Mutating a nanobody against Bacteroides ribose 5-phosphate isomerase A

The target was ribose 5-phosphate isomerase A from Bacteroides, with the sequence: MIKSDKLIANLEYLDNISNKREKKILAEKILPNVKDGDVIGVGSGTTSLIALQMINEKIQNENISIKVIPTSLEISFMCCSFGIPITNLTSNHPDWIFDGADEVDESLNLIKGRGGAMFKEKLLFHSTDKVFVLVDKSKLVKKLCSNFPIPVEIFPNSVVYVEEQLKNLGAYKQLLRNGKGKDGPTITENGNLIIDAWFDNITENLEKDIKLITGVIESGLFLNYKFDLLLP

The starting nanobody, numbered sequentially along its chain rather than by an antibody scheme, was: QVQLQESGGGLVQAGGSLRLSCAASGSIGSINYWGWYRQAPGKQRELVAAIFSLGTELYANSVKGRFTISRDNAANTVYLQMNSLKPEDTAVYYCNVKAAASISYVANYWGQGTQVTVSS

Predicted starting complex, target first:
Amino acid sequence: MIKSDKLIANLEYLDNISNKREKKILAEKILPNVKDGDVIGVGSGTTSLIALQMINEKIQNENISIKVIPTSLEISFMCCSFGIPITNLTSNHPDWIFDGADEVDESLNLIKGRGGAMFKEKLLFHSTDKVFVLVDKSKLVKKLCSNFPIPVEIFPNSVVYVEEQLKNLGAYKQLLRNGKGKDGPTITENGNLIIDAWFDNITENLEKDIKLITGVIESGLFLNYKFDLLLP
Amino acid sequence: QVQLQESGGGLVQAGGSLRLSCAASGSIGSINYWGWYRQAPGKQRELVAAIFSLGTELYANSVKGRFTISRDNAANTVYLQMNSLKPEDTAVYYCNVKAAASISYVANYWGQGTQVTVSS
């Protein structure tokens, strides 16, 4: 177990979080699920960061031990700063997982992947039947792609091919996601690029059809997944 | 396979009450979600109320304070108590169940619908 108060323990992650009160209320709703010996899958983003902070307070106060399967370096570094051991799906099966979402429609389908962690997030959703999705009301939409596109993580040398295939599936707008603080496009932690794609019609097969495109690693579209939705 | 039996619809005067029921039977995996939806003629189907396996409840703004969703897990049944009914609540009400189909996915089941008509 590594505990660090150095560069990776940057509290700036926690200082600039919007809707912090609502995210704390959401986090409080999952605290009763935390048990000694749990392996917990932890999604990426600010809701998950606040929930992880509150889980750390609980485990310290109650002298219990957990392991985390992170979805990103963001979560990994936070675990390191708290002294929480990290693990992975090679070594452990999660007892339960939690994550946020960018959009949730009235049929409980999701868009995720604004932070670029969609592959590991979806892998966790597939790894257990105990999944919690924590969202505030701003994420509720009537129709997916109302506020955010569907992100698609792709092999770097496949951009033109994948763009054409997404257009054939009905994408009416696509953007290669630009990097921030660097030249060129966003690079995921897996070394891949992201195409953000807008669809007017989300058919029941769209997630699978996107996944079948050679060059696609994963999409942020989650259709008919098993989870419990939590609201503040 | 899975069958949903809706009941409790009908004609009621404005200000009245109705209680809808939806019973699930057949080869059902664990139920993660019960939803009540409604569709008025010429309009899109909309969510009215939902209850999740852990007890989270969701209500459309138009029905908050008037409608209450509840369930009896032993009977695989969900209820919608509809109080202070208004003419704009007139619609066909549908039950939706999401039940485990695999470790990761749910299957969706829909009822046939029950008519609710609120007269002025």

All structures described here, and every gain or loss in binding, are computational predictions rather than measurements.

1. The first candidate carried Ile103His in CDR3 and was predicted to bind better than the starting nanobody. Isoleucine had rested against the target's loop residues Thr128 and Asp129. Histidine kept that contact and added hydrogen bonds to their backbone, which a hydrocarbon side chain cannot make. Elsewhere, the nanobody's framework residue Glu46 gained a salt bridge with target Lys142. A polar side chain probably suited this polar loop, and the candidate became the working design.

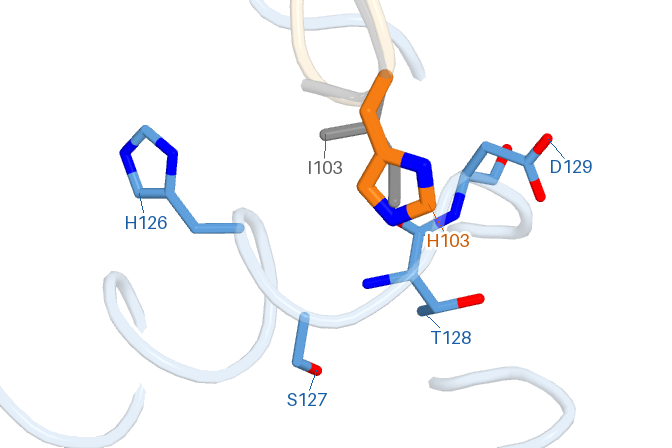
Ile103His beside target His126, Ser127, Thr128 and Asp129, with the old side chain in gray, the new one in orange and the target's residues in blue. These views use one predicted model apiece and draw its polar contacts as dashes; the text counts only contacts that most of the models share.

2. With Ser53Pro in CDR2 and Ala100Glu in CDR3, the candidate was predicted to bind better than the working design. Ala100 had only grazed target Lys226, whereas glutamate lay along the lysine and formed a salt bridge with it. Proline gave up the serine's hydrogen bond to target Asp228, and the nanobody's His103 lost its packing against target Thr128. The new charge pair plausibly outweighed these losses, although neither mutation was tested alone. Both were carried forward.

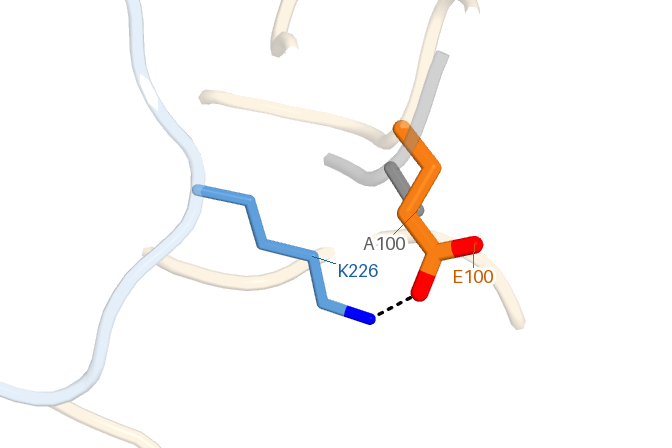
Ala100Glu beside target Lys226.

3. Two CDR2 mutations, Phe52Tyr and Thr56Tyr, gave a candidate predicted to bind worse. Tyr52 preserved the phenylalanine's contacts with target Leu108 and Leu229 and added a hydrogen bond to the backbone of target Glu106. Tyr56 still reached target Leu231, but lacked the threonine's packing and backbone hydrogen bond with Leu229. Nearby hydrogen bonds rearranged, and the salt bridge from nanobody Glu46 disappeared. The loosened hold on Leu229 may have cost more than the new bonds supplied. The working design stayed as it was.

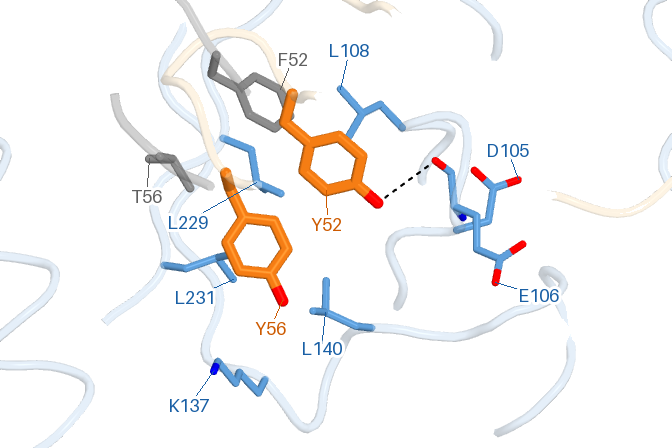
Phe52Tyr and Thr56Tyr with target Glu106, Leu108, Leu229, Leu231 and nearby residues.

4. Pro53Leu in CDR2 was combined with Glu100Ser in CDR3, and the result was predicted to bind much worse. Serine could hydrogen-bond to target Lys226, but lost the glutamate's salt bridge and packing. Leucine, like proline, made only marginal contact with target Asp228, while the nanobody's Leu58 came away from target Leu229. Removing the charge was a likely cause, though replacing a rigid proline could also have altered CDR2. Neither mutation was kept.

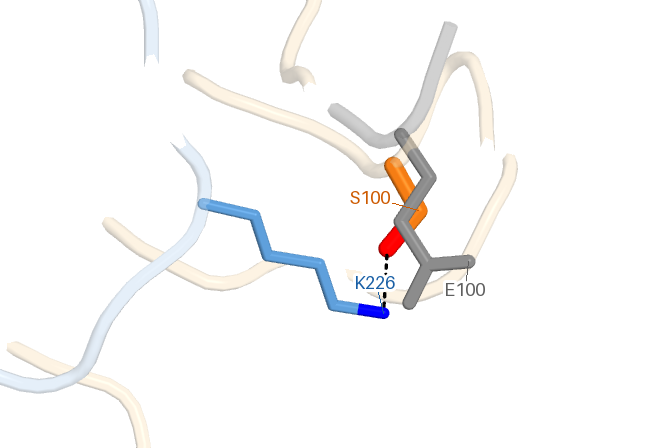
Glu100Ser beside target Lys226.

5. The candidate bearing Ser104Thr and Tyr105Ala, adjacent in CDR3, was predicted to bind far worse. Ser104 had sat against target His126 and paired its backbone with that of target Lys226. Tyr105 had contacted His126 and Tyr225 of the target, hydrogen-bonding to the latter. After mutation the nanobody shifted its position: Thr104 merely brushed target Lys208, Ala105 found no lasting partner, and framework bonds to target Glu106 and Lys142 were lost. Despite some new contacts, the shift suggested that this part of CDR3 had anchored the complex. The pair was discarded.

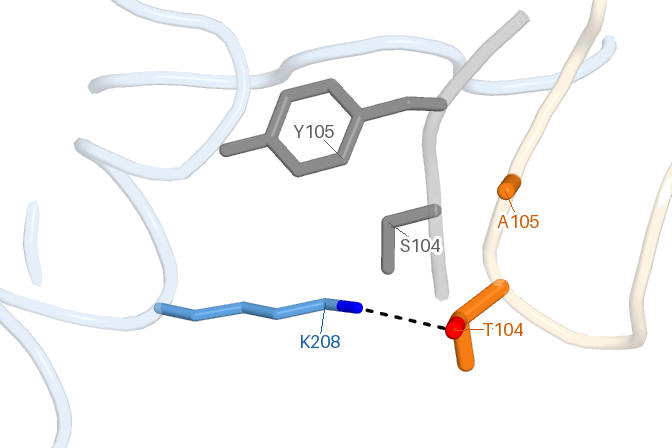
Ser104Thr and Tyr105Ala with target Lys208, the old nanobody superimposed on the new pose.

6. Asn32Asp in CDR1 and Val106Gln in CDR3 together were predicted to bind much worse. Both original residues had touched target Lys226, and Val106 had also lain against target Asn224, forming a backbone-to-backbone hydrogen bond with it. The candidate could not be placed reliably on the target, so its contacts offered no explanation. Valine favors an extended backbone and may have supported that pairing, but the aspartate could equally have been responsible. The working design was unchanged.

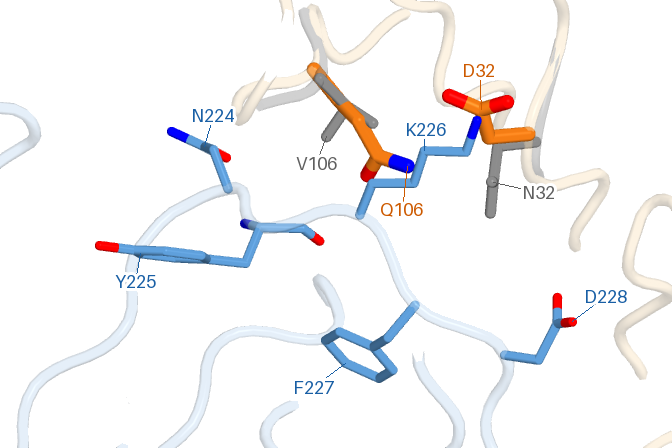
Val106Gln and Asn32Asp near target Asn224, Tyr225, Lys226, Phe227 and Asp228.

7. A candidate with Leu54Val in CDR2 and His103Arg in CDR3 was predicted to bind better. The shorter valine stayed against target Asp228 but no longer reached target Phe132. His103, which in the working design now hydrogen-bonded to the backbone of target His126, gave way to an arginine lying against target Thr128 and Asp129. A positive charge may have been welcome near the aspartate, although no salt bridge appeared. The contacts did not clearly explain the gain or assign it to either mutation. This candidate became the working design.

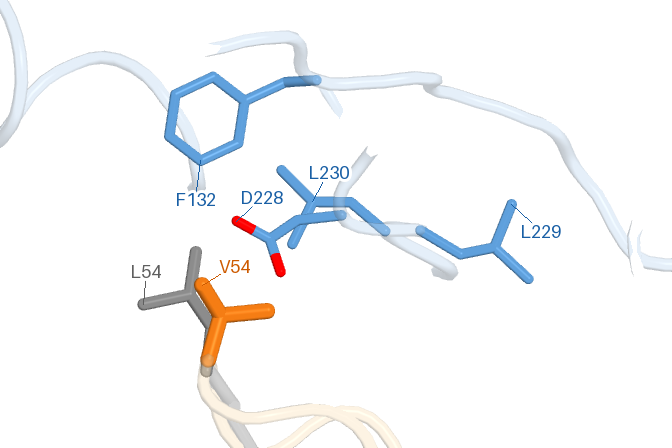
Leu54Val with target Phe132, Asp228, Leu229 and Leu230.

8. Introducing Val54Asn in CDR2 and Lys98Thr in CDR3 produced a candidate predicted to bind far worse. Val54 had contacted target Asp228. Lys98 had hydrogen-bonded to the backbone of target Ser107 while resting against target Leu108, a double role suited to a long hydrocarbon stem with a charged tip. Threonine was probably too short to do the same, but no dependable model of the complex emerged to show this. Both mutations were dropped.

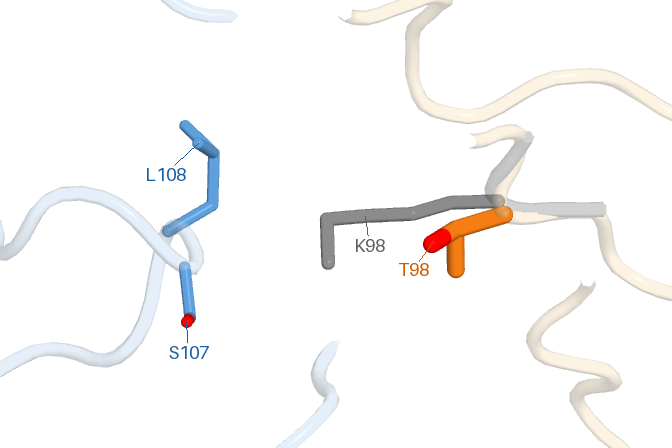
Lys98Thr near target Ser107 and Leu108, the variant superimposed on the earlier design's pose.

9. When Val54His in CDR2 was paired with Glu100Asn in CDR3, the nanobody was predicted to bind worse. Histidine extended the valine's contact with target Asp228 to Leu229 and Leu230, and hydrogen-bonded to the Leu229 backbone. Asparagine still lay against target Lys226, but made a hydrogen bond in place of the salt bridge. As in candidate 4, a neutral residue at position 100 accompanied a decline, suggesting that the charge mattered and that wider contact at position 54 did not compensate. The working design was retained.

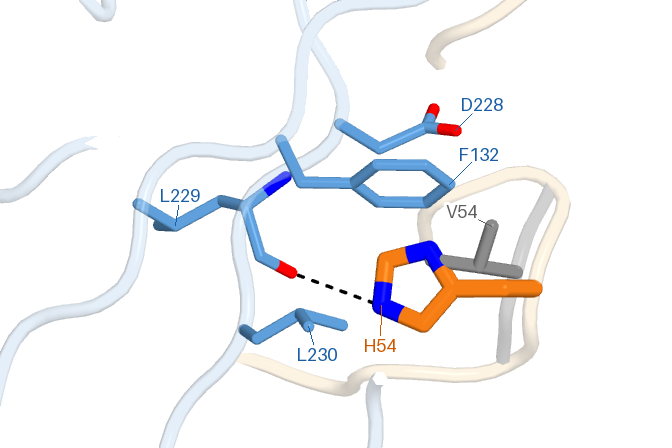
Val54His with target Phe132, Asp228, Leu229 and Leu230.

10. Lys98Ser and Asn108Tyr, both in CDR3, yielded a candidate predicted to bind much worse. The original lysine had engaged target Ser107 and Leu108, and the asparagine had hydrogen-bonded to target Asn224. The modelled placement was too uncertain to reveal any replacement contacts. Shortening Lys98 had coincided with the same result in candidate 8, which pointed to a need for its reach, though the bulky tyrosine might also have interfered. Neither change was adopted.

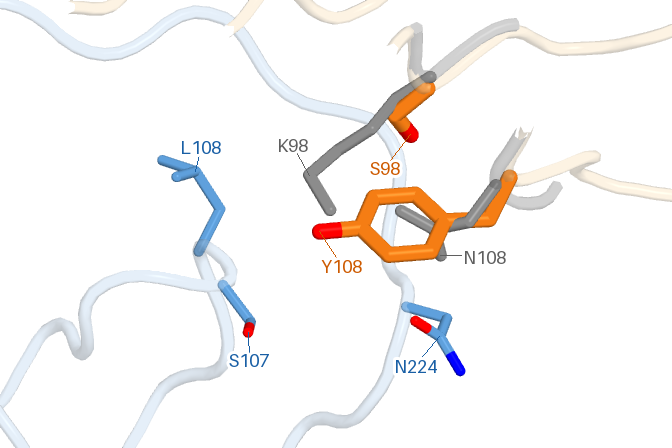
Asn108Tyr and Lys98Ser near target Ser107, Leu108 and Asn224, the variant superimposed on the earlier design's pose.

11. The CDR2 pair Phe52Leu and Val54Ala was predicted to bind far worse. Phenylalanine had spanned target Leu108 and Leu229, but leucine reached only Leu108. Alanine left target Asp228 and only skimmed Leu229 and Leu230. The nanobody's Thr56 also lost its hold on Leu229, and its Glu46 lost the salt bridge. New contacts formed around target Glu106, Ser107 and Leu108, yet the smaller side chains apparently left the hydrophobic surface at Leu229 poorly covered. The candidate was set aside.

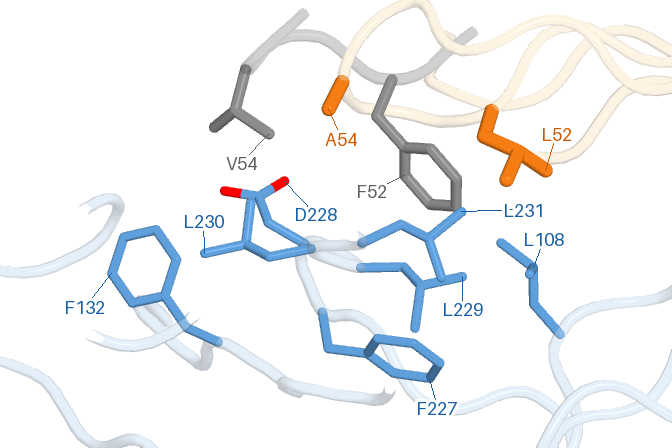
Phe52Leu and Val54Ala with target Leu108, Phe132, Asp228, Leu229, Leu230 and nearby residues.

12. With Phe52Ile and Thr56Val in CDR2, the nanobody was predicted to bind much worse. Isoleucine contacted target Leu108 but missed Leu229. Valine resembles threonine in shape but has no hydroxyl; it lost the hydrogen bond and packing with Leu229 and scarcely reached target Leu231. Framework bonds to target Glu106 and Lys142 also disappeared, while others formed nearby. Hydrophobic character alone seemed insufficient at these positions, and the working design stood.

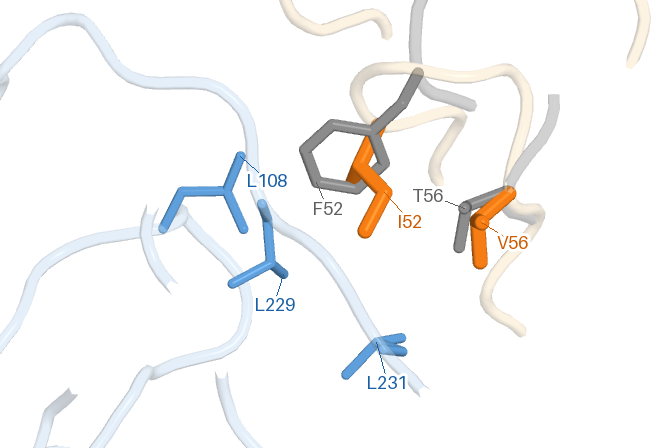
Phe52Ile and Thr56Val with target Leu108, Leu229 and Leu231, the old nanobody superimposed on the new pose.

13. Phe52His in CDR2 and Tyr105His in CDR3 made a candidate predicted to bind far worse. His52 kept the contact with target Leu229 but lost Leu108. His105 lay against target Asn224 and Tyr225, without the tyrosine's contact with His126 or its hydrogen bond to Tyr225. The nanobody's Ser104 also lost a hydrogen bond to target His126. At both sites, the smaller, more polar ring seemed unable to span the same surface. These mutations were not kept.

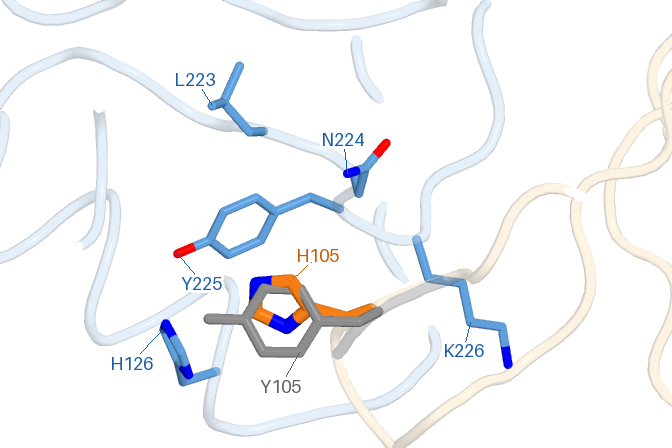
Tyr105His with target His126, Leu223, Asn224, Tyr225 and Lys226.

14. Phe52Asp, a single CDR2 mutation, was predicted to bind worse. Aspartate made no persistent contact with the target, abandoning Leu108 and Leu229. The nanobody's Val54 parted from target Asp228 and its Thr56 from Leu229, although Tyr33 in CDR1 gained a hydrogen bond to the Leu229 backbone. Here the decline could be traced to position 52, where a short, charged side chain was probably a poor match for the leucines. The mutation was left out.

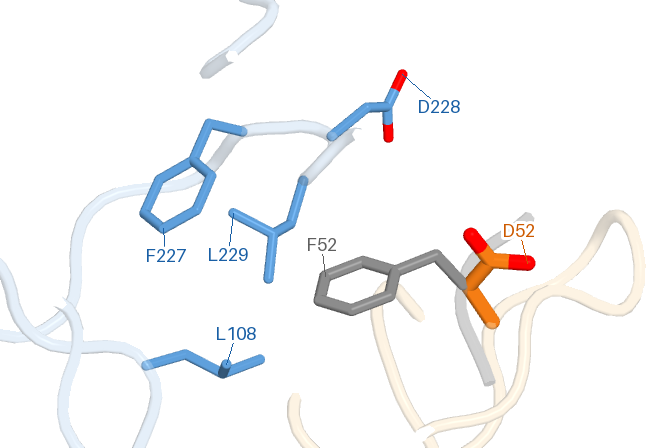
Phe52Asp with target Leu108, Phe227, Asp228 and Leu229.

The best design overall was candidate 7, which differed from the start by Ser53Pro, Leu54Val, Ala100Glu and Ile103Arg. Its interface was modelled with confidence, and it was predicted to bind far better than the starting nanobody. Its sequence was: QVQLQESGGGLVQAGGSLRLSCAASGSIGSINYWGWYRQAPGKQRELVAAIFPVGTELYANSVKGRFTISRDNAANTVYLQMNSLKPEDTAVYYCNVKAEASRSYVANYWGQGTQVTVSS

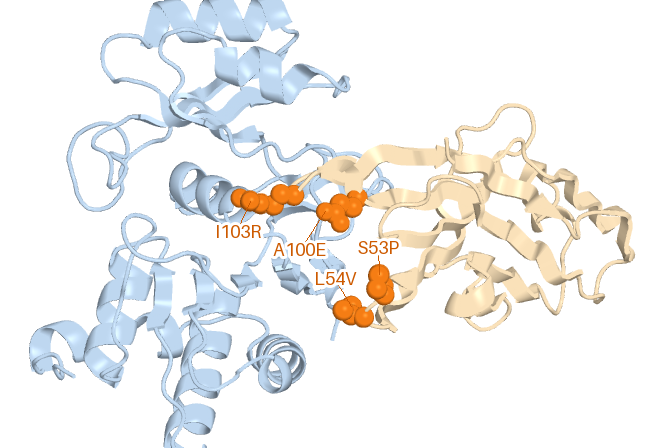
The whole final complex, with the target in pale blue, the nanobody in pale orange and the side chains that differ from the start as orange spheres.

Against this target, the predictions favored a CDR3 that followed the loop from Asn224 to Lys226. On the nanobody, that meant Ser104 and Val106 for backbone pairing, a large aromatic Tyr105 against target His126 and Tyr225, and Asn108 bonded to target Asn224. They also favored a negative charge at position 100 facing target Lys226, a long lysine at 98 reaching target Ser107 and Leu108, and a histidine or arginine at 103 near target Thr128 and Asp129.

In CDR2, the predictions favored phenylalanine at 52 across target Leu108 and Leu229, and threonine at 56 to hydrogen-bond to the Leu229 backbone, with Pro53 and Val54 accommodated alongside. Framework residues Tyr37, Leu47 and Glu46 added contacts with target Glu106 and Lys142. The changes to avoid were shortening Lys98, neutralizing Glu100, shrinking the rings at 52 and 105, and loosening the hold on target Leu229. Because most mutations came in pairs, these preferences remained inferences, and only those at positions 52 and 103 had support from a single mutation.